Biochemist: Which surface of the target, a bacterial secondary thiamine-phosphate synthase enzyme, does this nanobody cover?

The target sequence is MLLPALEIATRAATELVEITALVRAALRKSGVESGVLVAYVPHTTAGITVQENADPDVRADLLLALASAVPARPPGGAYRHAEGNSDAHVKASLVGSSATIVVDRGELVLGTWQGVYLCEFDGPRTRKVLLKVLAG

The starting nanobody is QVQLQESGGGLVQPGGSLRLSCAASGSFSSIDLMGWYRQAPGKQREQVATIYLGGDTDYADSVKGRFTISRDNAKNTVYLQMNSLKPEDTAVYYCNAVALLRSSSFKESWGQGTQVTVSS

Modelled complex:
Amino acid sequence: MLLPALEIATRAATELVEITALVRAALRKSGVESGVLVAYVPHTTAGITVQENADPDVRADLLLALASAVPARPPGGAYRHAEGNSDAHVKASLVGSSATIVVDRGELVLGTWQGVYLCEFDGPRTRKVLLKVLAG
Amino acid sequence: QVQLQESGGGLVQPGGSLRLSCAASGSFSSIDLMGWYRQAPGKQREQVATIYLGGDTDYADSVKGRFTISRDNAKNTVYLQMNSLKPEDTAVYYCNAVALLRSSSFKESWGQGTQVTVSS
């Protein structure tokens, strides 16, 4: 079951936006009691991850570490992509474009500290998030 | 925080019409979903209609063709036009919204509810 695309306005160059409440609302609408939910971004410069939602420092550290691992100016060369956002493309590939979350008793099965995050790497932009719920 | 205030409920005869309104206020960057749920006595709360920020809509099968959801983004207000009302539409109707807060987190909020009674 594919739900209408969500459009989320991001507000910074890099940003983790917690979308757990949107995902829960979509699951409730689907009526699925057991199965999986897939959250997917159809973008090459944004990602989806499941990450700690309790301490904002964890998310800040994640963005800091990604910026260090994938700098805008790589040592020993120059990116060739004309838009100048190759680091965003790489970060999106490293994080991945989707998350699969178990559904049981009509609820997302998330650990105490887990939230679902849209990861912006080339913002601010309007980003689509697709949600598909599979009964099983 | 997001506060939701419903209005427009009441008593109406079968076949009649009502228009519900829900105004959102508070501190938020956007409201990405707005909608209506309802709860009849002794039953679980059920989805009635949802409208997305981009204008897409979704309806429960039981109300398709009779109810229309719309929003006025300038007023942060959602409306539910309810036509051809039936006794089984009798319920408390709750406004629901999922808003993006400045903390980069979505939060779900509910109104206090408004009674709709369809009776001869």
């Amino acid at each position: 079951m594919l739900l209408p695309a969500l459009e989320i306005a991001t507000r910074a160059a890099t940003e983790l936006v917690e979308i757990t409440a949107l995902v829960r609302a979509a699951l409730r609408k689907s009526g699925v009691e057991s199965g999986v939910l897939v959250a997917y971004v159809p973008h090459t410069t944004a990602g989806i991850t499941v990450q700690e939602n309790a301490d904002p420092d964890v998310r800040a550290d994640l963005l800091l570490a990604l910026a260090s691992a994938v700098p805008a100016r790589p040592p020993g060369g120059a990116y060739r992509h004309a838009e100048g956002n190759s680091d965003a493309h790489v970060k999106a590939s490293l994080v991945g474009s989707s998350a699969t979350i178990v559904v049981d008793r009509g609820e997302l099965v998330l650990g105490t500290w887990q939230g679902v995050y849209l990861c912006e790497f080339d913002g601010p932009r309007t980003r689509k998030v697709l949600l598909k719920v599979l009964a099983g | 925080q997001v506060q939701l205030q419903e209005s427009g409920g009441g008593l109406v005869q079968p076949g009649g019409s009502l228009r519900l309104s829900c105004a959102a206020s508070g501190s938020f960057s956007s409201i990405d979903l707005m909608g209506w749920y309802r709860q009849a006595p002794g039953k679980q709360r059920e989805q009635v209609a949802t409208i997305y920020l981009g204008g897409d809509t979704d309806y429960a099968d039981s109300v398709k063709g009779r109810f229309t959801i719309s929003r006025d983004n300038a007023k942060n207000t959602v409306y539910l036009q309810m036509n051809s009302l039936k006794p089984e539409d009798t319920a408390v109707y709750y406004c629901n919204a999922v808003a993006l807060l400045r903390s980069s987190s979505f939060k779900e909020s509910w109104g206090q509810g408004t009674q709709v009674t369809v009776s001869s």

Structural biologist: It covers strand residues including L6, I8 and E15 to E18, the loop residues R11 and I19, and a helix bearing A21, L22, R28 and K29. Numbering runs sequentially along each chain, with no antibody scheme. All structures and binding changes here are computed predictions, not measurements.

Biochemist: What does F106R do in the nanobody's CDR3?

Structural biologist: Predicted binding is greatly reduced. F106 rests against the target's I8, V17, I19 and L22, and its backbone hydrogen-bonds to that of E18. The mutant cannot be placed reliably, so its contacts are unknown, but a charged arginine presumably suits this hydrophobic patch poorly.

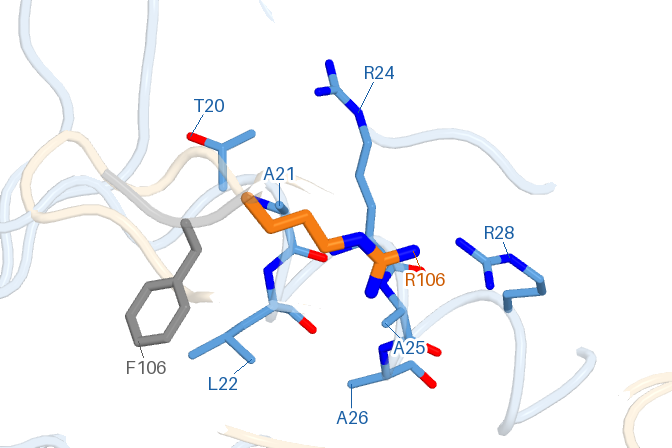
F106R laid onto the earlier pose near target A21, L22 and A25, with the old side chain gray, the new one orange and target residues blue. The close-ups each come from a single predicted structure, whose polar contacts are dashed; the text follows the consensus of the predictions, so the two can differ.

Biochemist: And S29I, in CDR1?

Structural biologist: It is predicted to stabilize the complex, and this mutant becomes the current lead. Serine's hydrogen bond to target R11 gives way to packing, plausibly because arginine's long carbon stem accommodates a nonpolar neighbor. Elsewhere, binder S103, S104 and S105 gain hydrogen bonds to target R59, the first two through their backbones, while binder L33 leaves target L22. The benefit may therefore be partly indirect.

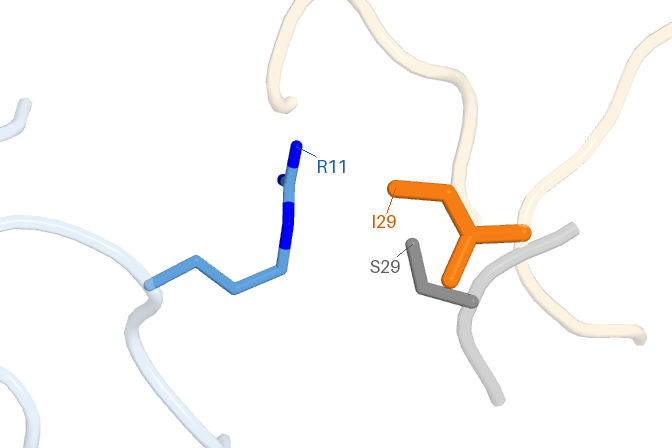
S29I beside target R11.

Biochemist: What about S104E, in CDR3?

Structural biologist: Predicted binding is reduced relative to the current lead. S104 hydrogen-bonds to target E15, and glutamate replaces that bond with two negative charges close together, which probably repel. The backbone pairing with target E18 survives, but binder positions 104 and 105 both lose their bonds to target R59.

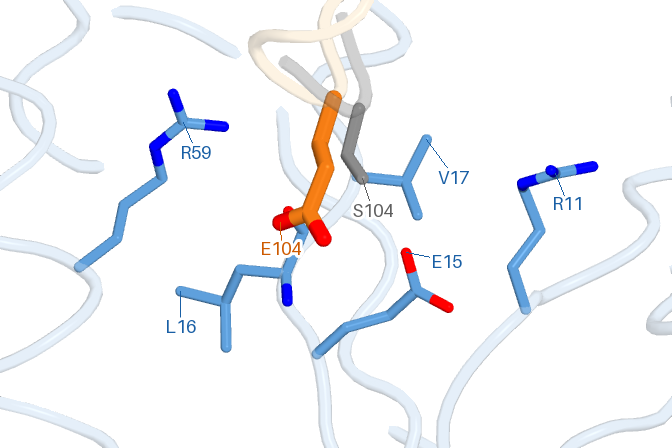
S104E among target R11, E15, V17 and R59.

Biochemist: How does R102P fare in the same loop?

Structural biologist: It leaves predicted binding essentially unchanged and is not kept. Arginine only grazes target R11, and proline makes no consistent contact, so there seems to be little to lose.

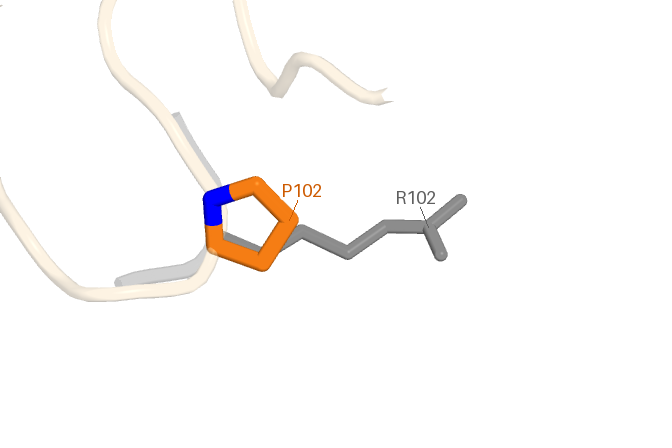
R102P, with no target residue near enough to draw.

Biochemist: And E108V, further along CDR3?

Structural biologist: That substitution is predicted to destabilize the complex severely. E108 forms a salt bridge with R28 on the target helix, which valine cannot do. Losing that charge pair is the likely cause, though the mutant has no dependable pose to inspect.

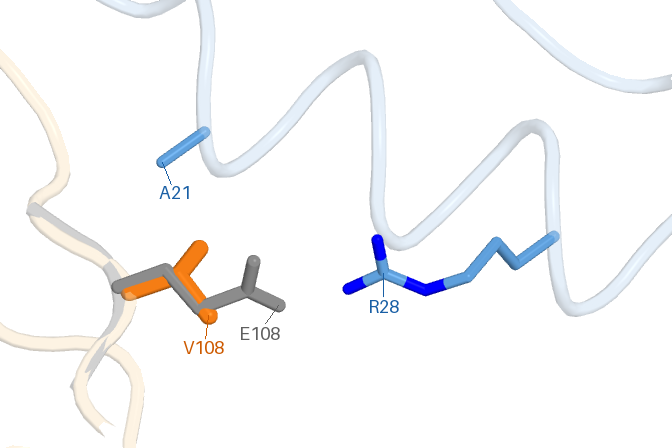
E108V laid onto the earlier pose, with target A21 and R28.

Biochemist: Back in CDR1, what happens with I29Y?

Structural biologist: Predicted binding is about the same, so isoleucine stays. Tyrosine lies against target R11 as isoleucine does, suggesting that either an aromatic or an aliphatic surface can serve here.

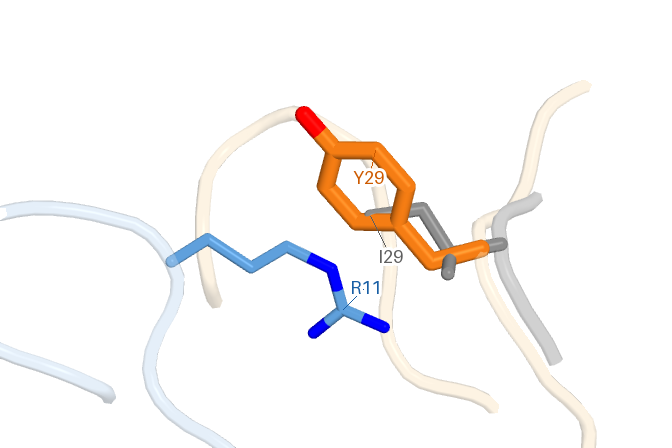
I29Y beside target R11.

Biochemist: What does D58E do in CDR2?

Structural biologist: There is no appreciable change in predicted binding, and D58 stays. Aspartate touches target K29, and the longer glutamate keeps that contact and adds a salt bridge. Such a pair may yield little when water competes for both charges.

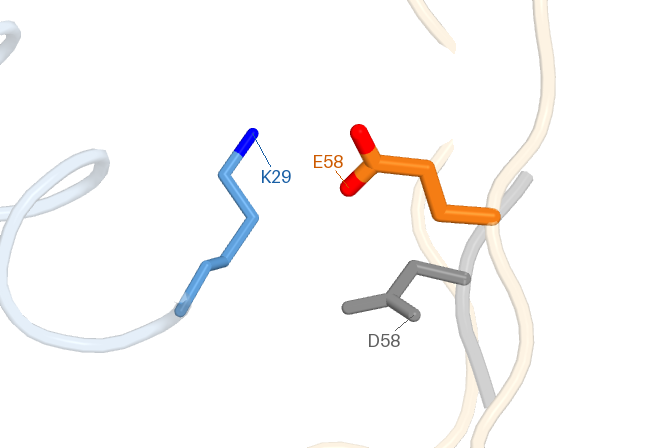
D58E beside target K29.

Biochemist: And F106I, in CDR3?

Structural biologist: Predicted binding is sharply reduced. Isoleucine retains the backbone bond to target E18 and the packing with I8, I19 and L22, but misses V17. Binder L33 and Y52 gain contacts, while V98 loses target A21 and the backbone bonds to target R59 disappear. Being hydrophobic is apparently insufficient without the reach and flat shape of the ring.

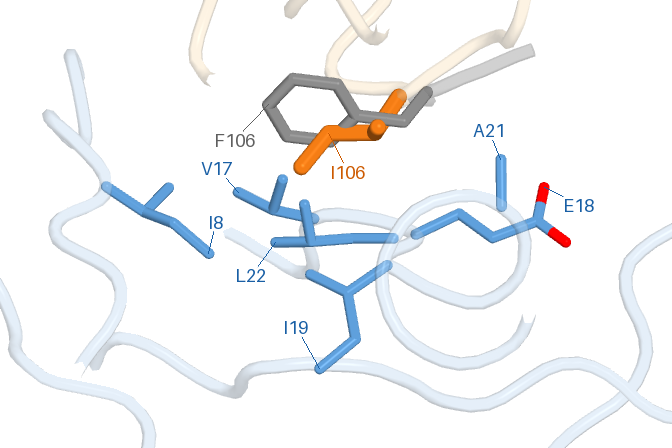
F106I among target I8, V17, I19 and L22.

Biochemist: What about Y52E, in CDR2?

Structural biologist: It is predicted to destabilize the complex greatly. Tyrosine just brushes target K29, whereas glutamate lies against target R28 and forms a salt bridge with it, with the nanobody in a different pose. The new charge may favor a poorer arrangement, or the missing ring may matter; the contacts don't settle which.

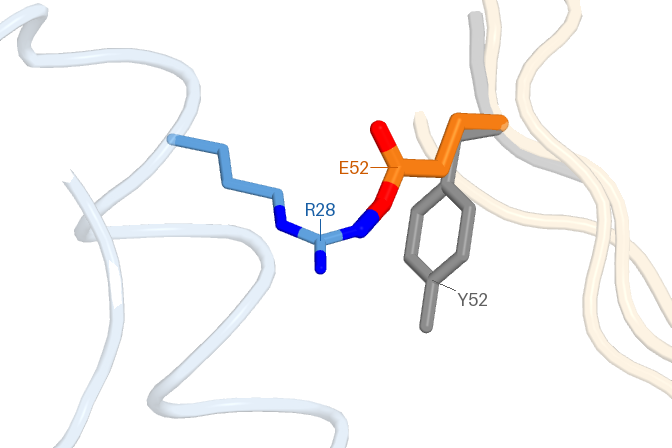
Y52E with target R28, the old binder laid onto the new pose.

Biochemist: How does the CDR3 mutant S105I compare?

Structural biologist: Predicted binding holds level, and the current lead stands. A hydrogen bond to target R59 is exchanged for packing against target E18, and binder S104 also loses its backbone bond to R59. Either the packing compensates or those bonds contribute little.

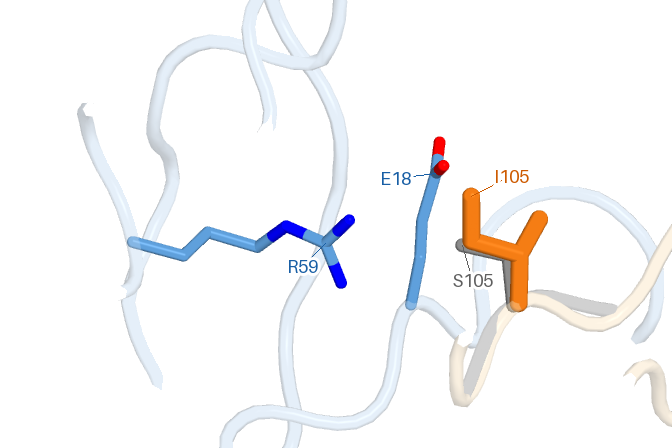
S105I with target E18 and R59.

Biochemist: And D58Q, in CDR2?

Structural biologist: Predicted binding is effectively unchanged, so it isn't carried forward. The side chain's contact moves from target K29 to P4. Meanwhile, binder Y37 and T50 pick up K29, and binder L33 regains target L22. Position 58 seems not to need a negative charge, and extra contacts need not bring a gain.

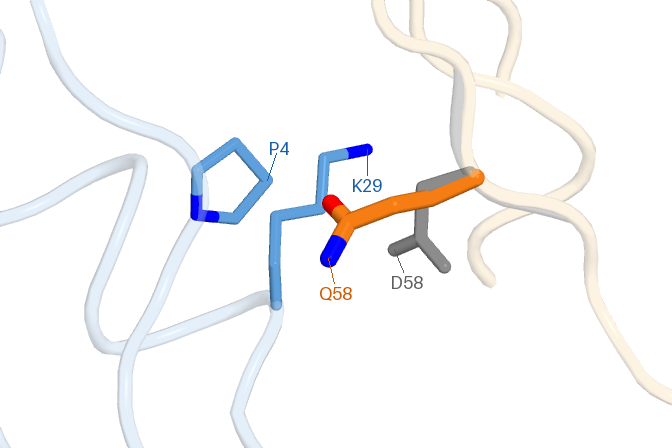
D58Q with target P4 and K29, the old binder laid onto the new pose.

Biochemist: What happens with S104G, in CDR3?

Structural biologist: The predicted loss of binding is large. Glycine keeps the backbone bond to target E18 but has no side chain to hydrogen-bond or pack with E15, and the loop's bonds to target R59 all vanish. Added flexibility may also make the bound loop shape harder to hold.

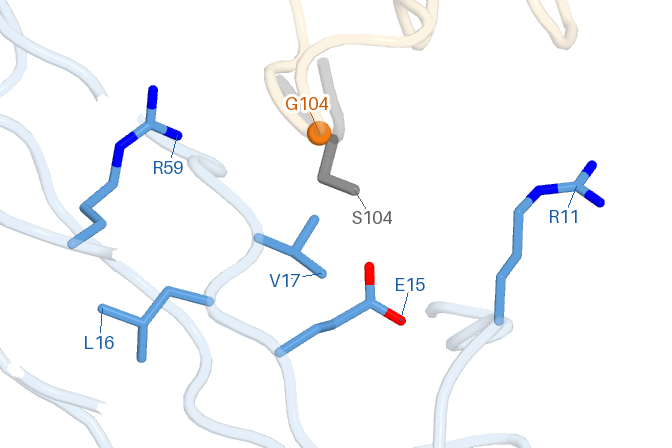
S104G among target R11, E15, V17 and R59.

Biochemist: And F106S, two residues along?

Structural biologist: This mutant is predicted to form a much less stable complex. Serine hydrogen-bonds to the target backbone at E18, T20 and A21 and touches I19, A21 and L22, but loses I8 and V17. Binder D32 gains target L22, while S104 stops packing against target E15. New polar bonds apparently cannot replace the nonpolar surface that phenylalanine buries.

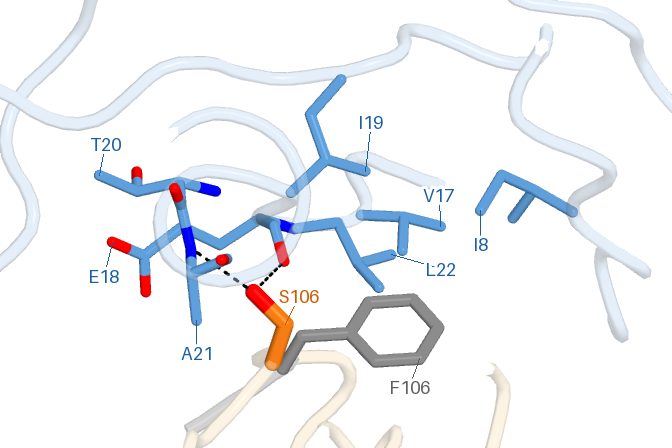
F106S with target I8 and V17 through L22.

Biochemist: What does S103V do in that loop?

Structural biologist: It makes little difference to predicted binding, and serine stays. Both residues reach target R59 through a backbone hydrogen bond, which probably explains why the side chain can change.

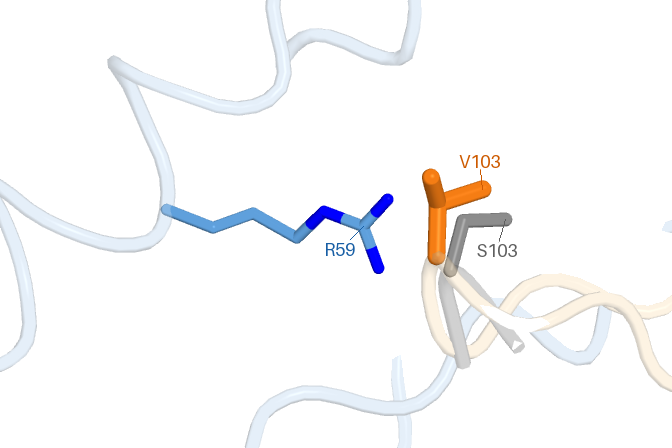
S103V beside target R59.

Biochemist: And Y52W, in CDR2?

Structural biologist: Predicted binding is improved, and this mutant, which also carries S29I, becomes the current lead. Where tyrosine hardly meets target K29, tryptophan settles against target L22. The larger ring plausibly extends the hydrophobic cluster that binder V98 and F106 form around that leucine, something glutamate is ill suited to do.

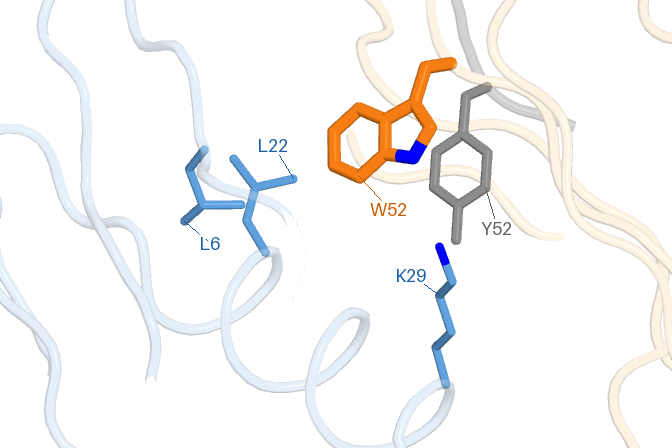
Y52W among target L6, L22 and K29.

Biochemist: What does the CDR3 substitution R102P do in this background?

Structural biologist: Predicted binding is again about unchanged, so R102 remains. Arginine and proline each make only glancing contact with target R11, consistent with a peripheral position.

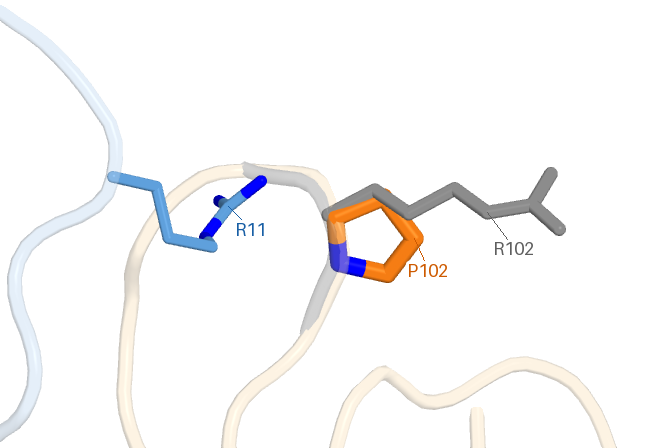
R102P near target R11.

Biochemist: And S104Y, also in CDR3?

Structural biologist: It is predicted to destabilize the complex strongly. In the current lead, S104 hydrogen-bonds to target R11 and E15, and through its backbone to E18 and R59. Tyrosine loses all these bonds, instead reaching the backbone of target A9 and lying against R11, E15 and V17. Binder I29, S103 and S105 lose contacts too. The ring probably displaces the loop from a site that suits a small polar residue.

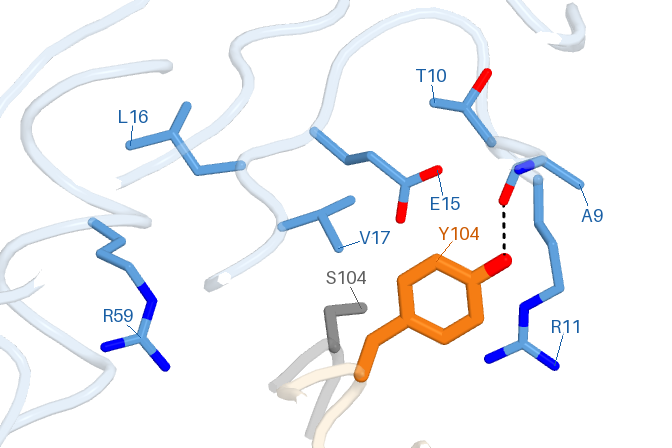
S104Y among target A9, R11, E15, V17 and R59.

Biochemist: Which design comes out best overall?

Structural biologist: The one carrying S29I and Y52W. Its predicted binding is greatly improved over the start, and its interface is modelled with confidence.

Its sequence is QVQLQESGGGLVQPGGSLRLSCAASGSFISIDLMGWYRQAPGKQREQVATIWLGGDTDYADSVKGRFTISRDNAKNTVYLQMNSLKPEDTAVYYCNAVALLRSSSFKESWGQGTQVTVSS

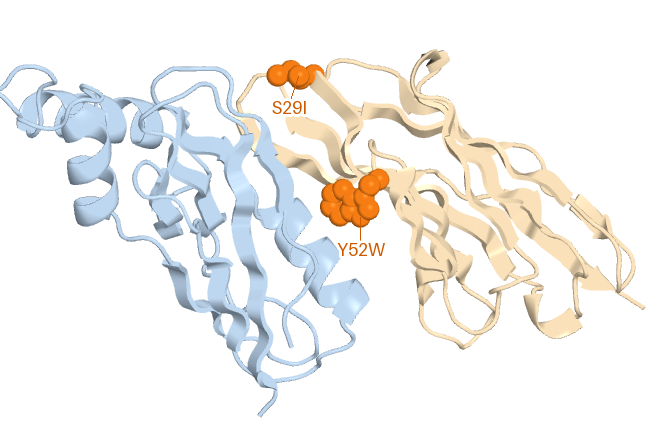
The whole final complex, with the target pale blue, the binder pale orange and the side chains that differ from the start as orange spheres.

Biochemist: So what does this target want from a binder?

Structural biologist: The predictions favor a CDR3 that pairs its backbone with target E18 and presents three side chains: phenylalanine at 106 for the target's I8, V17, I19 and L22 patch, a small hydrogen-bonding serine at 104 for target E15 and R11, and glutamate at 108 for target R28. Around that core, they favor tryptophan at binder position 52 against target L22, and a packing residue such as isoleucine or tyrosine at 29 against target R11. Binder positions 58, 102, 103 and 105 tolerate the substitutions tried, without predicted gain. The predictions argue against shrinking or charging 106, putting glycine, an acid or a bulky ring at 104, removing the acid at 108, or introducing one at 52.